Interviewer: The target is an HdeA/HdeB family protein from Gemmobacter: MRQILRATATLAAILLSVGPAAAAPSGAEICKKMIREGRANGMDQRKCLCAHRLAEATLDDDITALLFDSWYRGVNNMSAIERLPNQSRVKKQIATMALTLETRCK

The starting nanobody, numbered sequentially along its chain, is: QVQLQESGGGLVQAGGSLRLSCAASGSISSIIAMGWYRQAPGKEREFVAAINLFGPILYRDSVKGRFTISRDNAKNTVYLQMNSLKPEDTAVYYCAAKVWGVFGSKKYWGQGTQVTVSS

The two are predicted to dock like this:
Amino acid sequence: MRQILRATATLAAILLSVGPAAAAPSGAEICKKMIREGRANGMDQRKCLCAHRLAEATLDDDITALLFDSWYRGVNNMSAIERLPNQSRVKKQIATMALTLETRCK
Amino acid sequence: QVQLQESGGGLVQAGGSLRLSCAASGSISSIIAMGWYRQAPGKEREFVAAINLFGPILYRDSVKGRFTISRDNAKNTVYLQMNSLKPEDTAVYYCAAKVWGVFGSKKYWGQGTQVTVSS
């Protein structure tokens, strides 16, 4: 009975935490919204999806979470990125992604 | 905002050498590459050399072996050592910096410095 109640409480906690949380937008949704709102810097959908895939391949999840939030919501998360732990890692990954983008996402 | 200040241009005889410098100032923490372009009268601006923060040094084929790009990270300054200069190297040389931002990278340009190679 007590183990069943713990499992039930765990399931209830999971169900309660699903309430107003929105699913993370896909690369397609992010790119469509950026282009619609004039933030895509001249990229079409194809180039934006390429940039999104390249960011996923080169950046750690803490960086992509902030970057894709900026792309989607239009907020400037530069200061938050600059406060992430291990800034040598952050600078290296960002430089690699940004420099590779010009050759890979034509 | 990033500002770029070139120096070291001038008049030199063919076969001679010049060293160009470009100092970056302002919001320099997000500079990911610096380099040199040149523009001769009546021609389009063309790539010469670049030094990336974490990538290969790149040269235009026609300057390989004659030009050397280097960077002083403490001074945020890049140098272009130009040896065995030819009249066809005559141009205005522009420093460029690539700066990363969350909405895209931006390129900043210096004012240019004249290099003239006489026969």

Designer: Every structure and outcome we discuss is a computed prediction, not a laboratory measurement.

Interviewer: What happens with the binder mutations Phe54→Tyr and Phe103→Leu?

Designer: Phe54 in CDR2 rests on target Lys92 and Ala95, and Phe103 in CDR3 on target Arg39, Ser70, Gly74 and Asn76. Computed binding goes down sharply. No reliable complex emerges, and either mutation could be responsible.

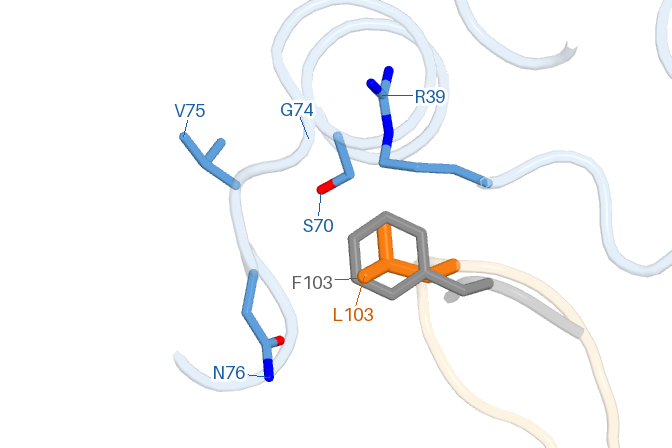
Phe103→Leu is shown near target Arg39, Ser70 and Asn76, with the old side chain gray, the new one orange and target residues blue. Dashes in these pictures mark polar contacts in a single prediction; the text follows the consensus of the predictions, so the two can differ.

Interviewer: And Phe103→Tyr with Lys106→Glu?

Designer: Unlike Phe103, Lys106 in CDR3 has no consistent target partner. The calculation strongly disfavors the pair and cannot place the binder confidently. The added hydroxyl or the charge reversal might be the cause.

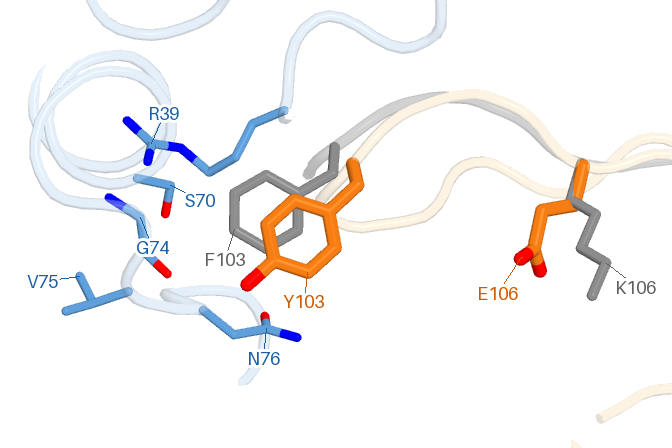
Phe103→Tyr and Lys106→Glu are overlaid on the parent's pose, with target Arg39, Ser70 and Gly74.

Interviewer: How about Lys98→Arg and Ser105→Leu, both in CDR3?

Designer: Lys98 forms a salt bridge with target Glu102, while Ser105 grazes target Asn41 and Ala98. This variant is predicted to be highly deleterious. Arginine keeps the positive charge, but without a dependable structure the reason is unclear.

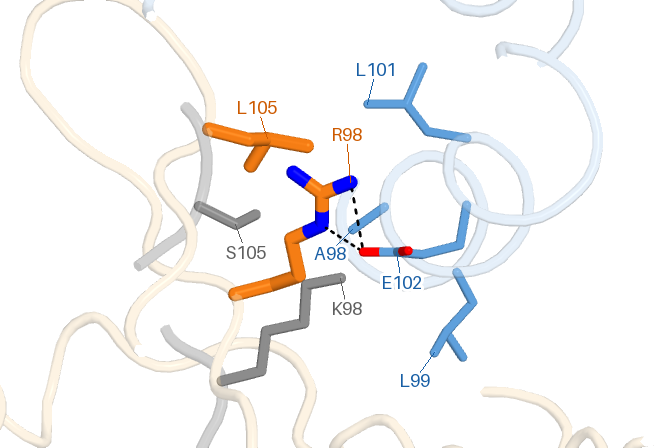
Lys98→Arg and Ser105→Leu appear beside target Ala98, Leu101 and Glu102.

Interviewer: What do Ile32→Val and Phe103→Thr do?

Designer: Ile32 in CDR1 lies against target Ala95 and Leu99, and Phe103 against the patch around target Gly74. Computed binding falls steeply, leaving the pose uncertain. Losing the aromatic ring is a plausible cause, though it isn't isolated.

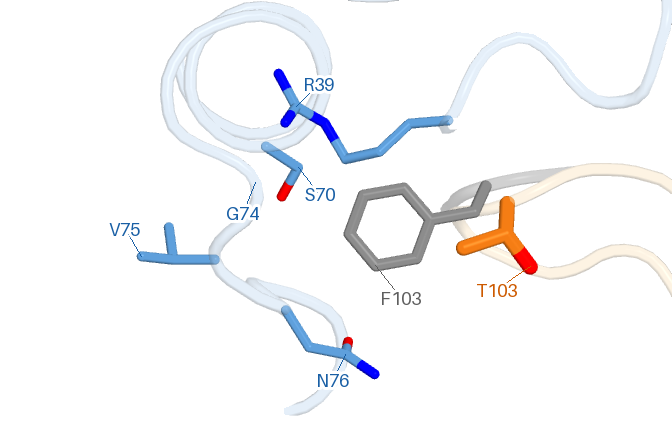
Phe103→Thr is overlaid on the parent's pose near target Arg39, Gly74 and Asn76.

Interviewer: And Trp100→Ile alone?

Designer: This CDR3 tryptophan sits among target Leu67, Met78, Ile94, Met97 and Ala98. The mutation is heavily disfavored and yields no trustworthy complex. Isoleucine is hydrophobic too, but probably lacks the size or flat shape this nonpolar patch needs.

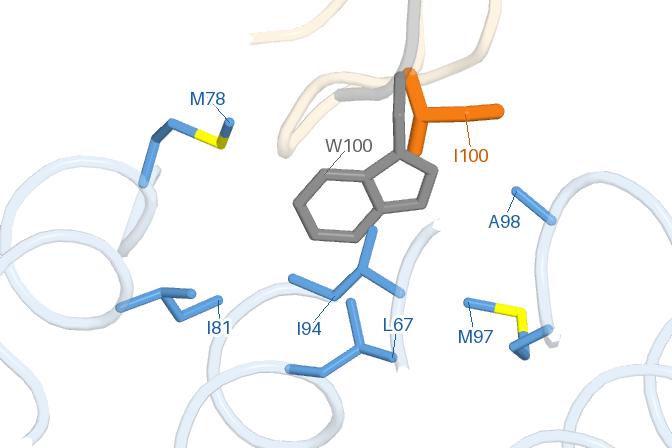
Trp100→Ile is overlaid on the parent's pose among target Leu67, Met78 and Ile94.

Interviewer: What about Lys98→Asp with Val102→Tyr?

Designer: Lys98 pairs with target Glu102. Val102 in CDR3 touches target Leu67, Ser70, Asn76 and Met78, and its backbone hydrogen-bonds to target Trp71. Computed binding drops greatly, with no clear placement. Aspartate might repel the glutamate, or tyrosine might be too bulky.

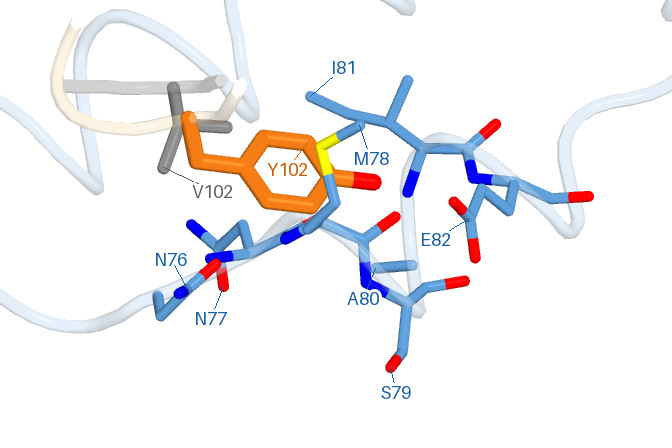
Val102→Tyr is overlaid on the parent's pose near target Asn76, Met78 and Ile81.

Interviewer: Suppose Lys98→Ile accompanies Lys106→Glu?

Designer: Of these lysines, only Lys98 steadily engages the target, at Glu102. The pair is predicted to be strongly deleterious. Ile98 meets target Leu99 instead, binder Ile32 and Asn52 shift away from that leucine, and binder Trp100 leaves target Ala98. The lost salt bridge or the more negative loop may unsettle this arrangement.

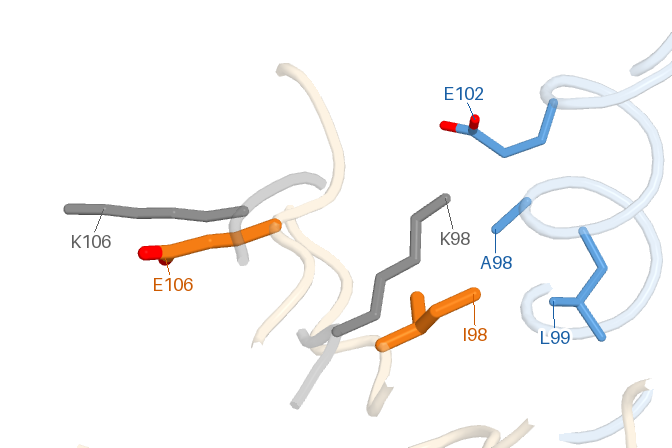
Lys98→Ile and Lys106→Glu are shown with target Ala98, Leu99 and Glu102.

Interviewer: And Leu58→Thr with Phe103→Tyr?

Designer: Leu58 in CDR2 makes no lasting contact, whereas Phe103 lies by target Arg39 and Ser70. Computed binding goes far down, and the pose is unresolved. Tyrosine at 103 is again a suspect, but again has a companion mutation.

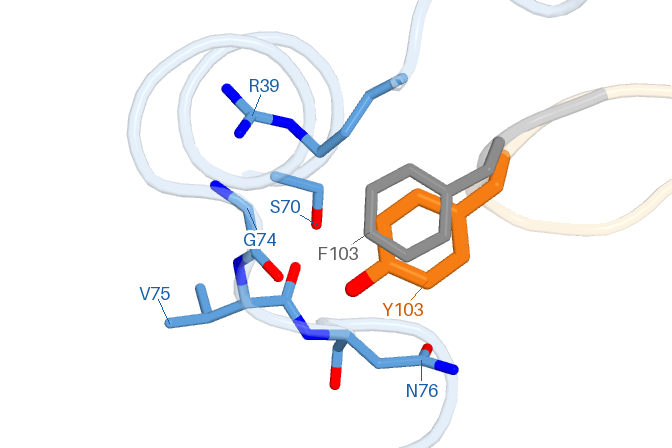
Phe103→Tyr is overlaid on the parent's pose beside target Arg39, Ser70 and Gly74.

Interviewer: What does Pro56→Glu do to the starting sequence?

Designer: Pro56 in CDR2 has no regular target contact. The mutation is predicted to be beneficial, and this variant becomes the parent sequence. Glu56 touches target Lys92 and hydrogen-bonds to target Thr96, so a longer polar side chain seems to suit this stretch of helix. Binder framework residues join in, Tyr37 hydrogen-bonding to target Glu102 and Phe47 meeting target Thr103, although binder Ile32 and Asn52 leave target Leu99.

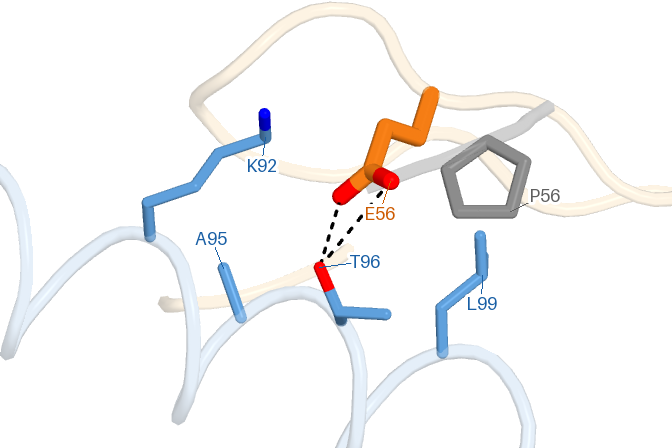
Pro56→Glu is shown near target Lys92 and Thr96, with the old binder overlaid on the new pose.

Interviewer: How does Val102→Pro fare?

Designer: Val102 still contacts target Leu67, Ser70, Trp71, Asn76 and Met78. The calculation strongly disfavors proline here. It keeps only Asn76 and Met78, and binder Phe103 loses Asn76. A new salt bridge from binder Glu56 to target Lys92 apparently cannot compensate in this background.

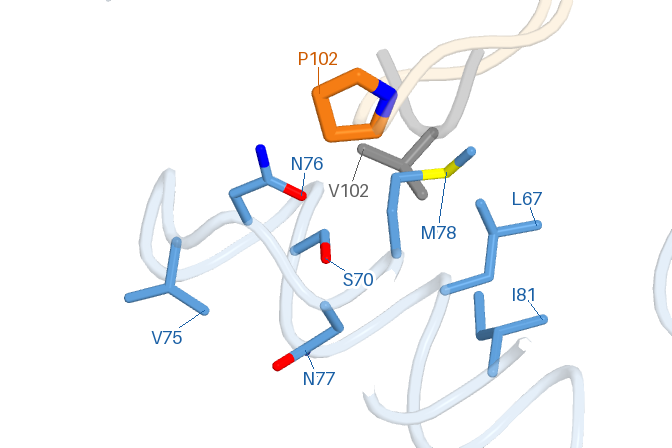
Val102→Pro appears among target Leu67, Ser70, Asn76 and Met78.

Interviewer: What if Val102→Pro comes with Phe103→Tyr?

Designer: Both original residues touch target Ser70 and Asn76. Computed binding goes down substantially. Tyr103 hydrogen-bonds to the backbone of target Gly74, but Pro102 has the same reduced contacts, and binder Tyr37 loses its hydrogen bond to target Glu102. Those losses may outweigh the gain.

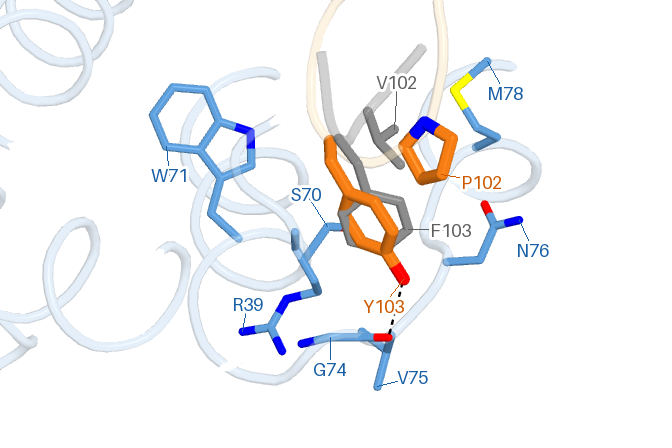
Val102→Pro and Phe103→Tyr are shown with target Ser70, Trp71, Gly74 and Met78.

Interviewer: And Val102→Pro with Leu53→Asn?

Designer: Leu53 in CDR2 has no stable target partner, and Val102 has the contacts just described. This combination is favored, so both mutations enter the parent sequence. Pro102 still reaches only target Asn76 and Met78, but binder Lys98 regains its salt bridge with target Glu102, which binder Lys107 also touches. Comparison with proline alone shows that Asn53 makes the difference. It has no steady contact itself, so its effect is presumably indirect.

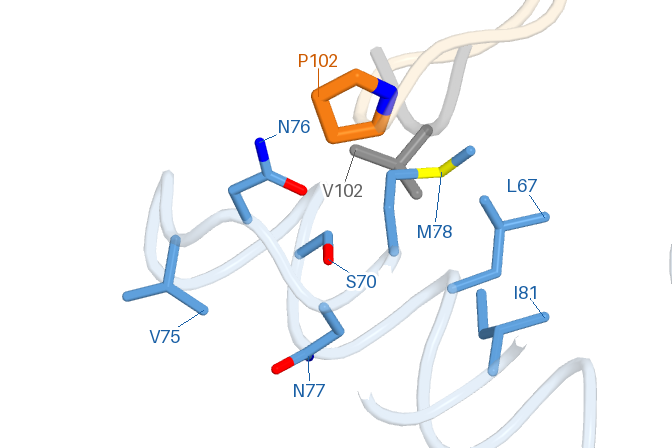
Val102→Pro is shown beside target Ser70, Asn76 and Met78.

Interviewer: What comes of Phe54→Met?

Designer: Phe54 now leans on target Lys91, Lys92 and Ala95. The change is predicted to be about neutral and isn't kept. Methionine retains Lys92 and Ala95, suggesting that a ring is dispensable here.

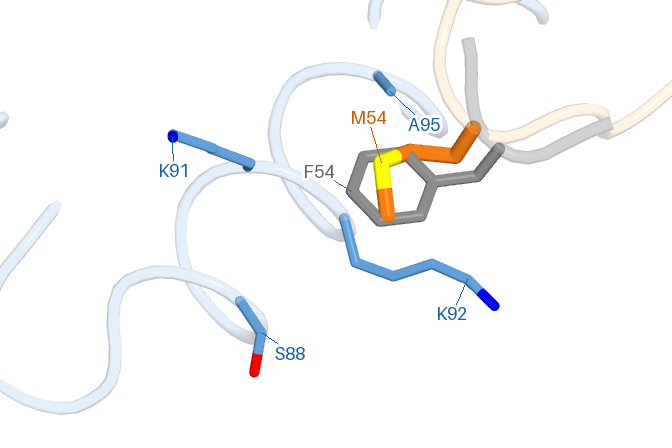
Phe54→Met appears near target Lys91, Lys92 and Ala95.

Interviewer: How about Ile51→Trp and Pro102→His?

Designer: Ile51 in CDR2 brushes target Leu99, while Pro102 rests on target Asn76 and Met78. Computed binding declines sharply. Trp51 remains peripheral, and His102 loses Met78 and only skims Asn76. Histidine may fit poorly, although the bulky tryptophan could also contribute.

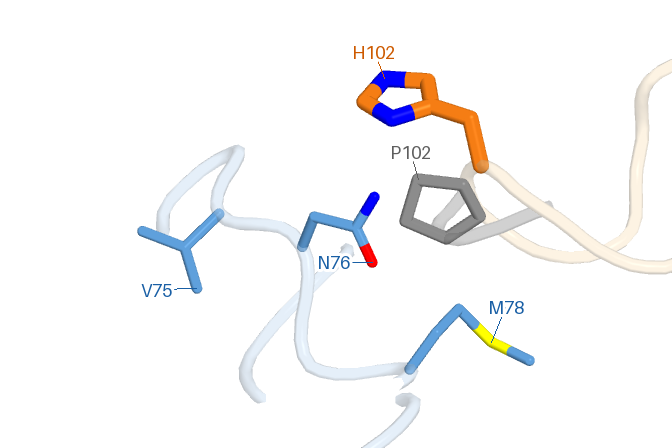
Pro102→His is shown with target Val75, Asn76 and Met78.

Interviewer: And Ile32→Val with Ser105→Phe?

Designer: Ile32 now contacts target Ala98, and Ser105 scarcely reaches target Leu101. Computed binding goes up, and both mutations join the parent sequence. Val32 makes only glancing contacts, whereas Phe105 covers target Ile94, Met97, Ala98 and Leu101. Burying that hydrophobic helix face is a likely reason, though neither mutation is tested alone.

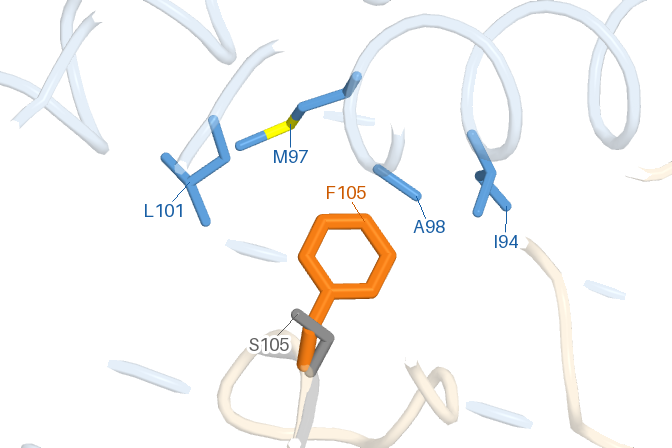
Ser105→Phe appears beside target Ile94, Met97, Ala98 and Leu101.

Interviewer: What about Ile57→Tyr and Phe105→Tyr?

Designer: Ile57 in CDR2 grazes target Leu99, and Phe105 occupies that helix face. Computed binding is essentially unchanged, so the parent sequence stays. Tyr57 remains marginal. Tyr105 keeps the packing and hydrogen-bonds to the target backbone at Ile94 and Ala98. Perhaps offsetting this, binder Lys98 loses its salt bridge and binder Leu58 leaves target Thr103.

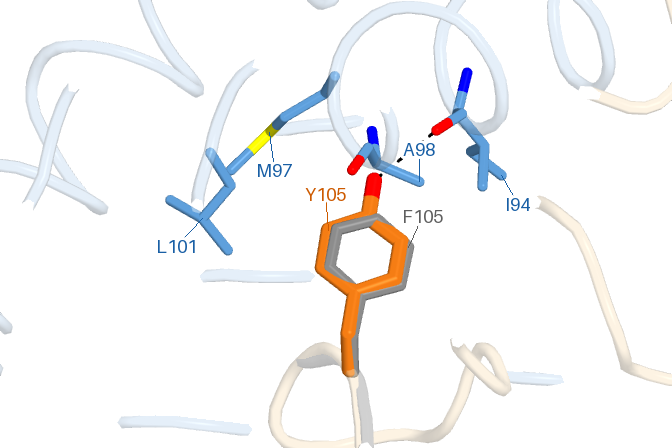
Phe105→Tyr is shown against target Ile94, Met97, Ala98 and Leu101.

Interviewer: What happens with Lys98→Ile and Trp100→Phe?

Designer: Lys98 pairs with target Glu102 and hydrogen-bonds to the backbone of target Ala98. Trp100 contacts target Leu67, Met78 and Ile94. The calculation favors this variant, and both mutations are kept. Ile98 only brushes Ala98, Phe100 preserves the tryptophan's contacts, and the backbone of binder Pro102 gains a hydrogen bond to target Trp71. A smaller ring may let the loop settle, but the credit can't be divided. Lys98→Ile was in a disfavored pair earlier, so context appears to matter.

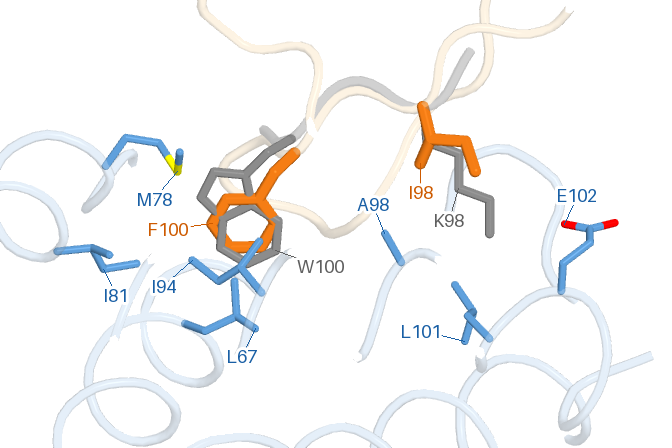
Lys98→Ile and Trp100→Phe appear with target Leu67, Met78, Ile94 and Glu102.

Interviewer: Which design is best overall?

Designer: That one, with a confidently modelled interface and computed binding far above the start. It carries Ile32→Val, Leu53→Asn, Pro56→Glu, Lys98→Ile, Trp100→Phe, Val102→Pro and Ser105→Phe: QVQLQESGGGLVQAGGSLRLSCAASGSISSIVAMGWYRQAPGKEREFVAAINNFGEILYRDSVKGRFTISRDNAKNTVYLQMNSLKPEDTAVYYCAAIVFGPFGFKKYWGQGTQVTVSS

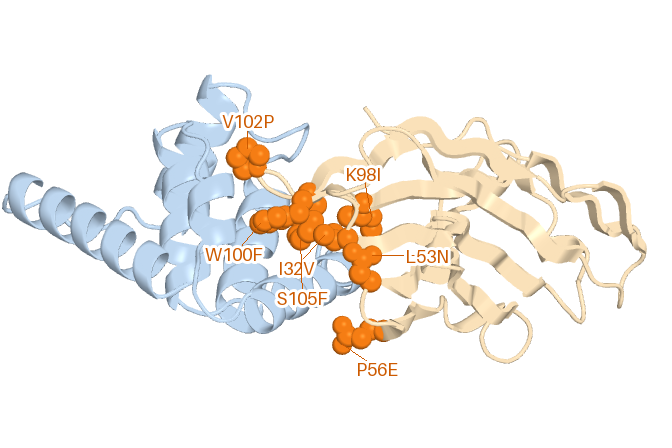
The whole final complex shows the target in pale blue, the binder in pale orange and the mutated side chains as orange spheres.

Interviewer: So what does this target want from a binder?

Designer: The predictions favor an aromatic CDR3: Phe100 against target Leu67, Met78 and Ile94, Phe103 against target Arg39, Ser70 and Gly74, and Phe105 along the helix from target Ile94 to Leu101. In CDR2, they favor glutamate at 56, reaching target Lys92 and Thr96, and accept phenylalanine or methionine at 54. Target Glu102 takes polar partners, here binder Tyr37 and a salt bridge from binder Lys107, so lysine at 98 can be spared.

Binder position 102 seems to need a compact residue, either valine or, alongside Asn53, proline. The predictions argue against isoleucine at 100 and, less certainly because those mutations came in pairs, against large rings at 102 or replacing Phe103.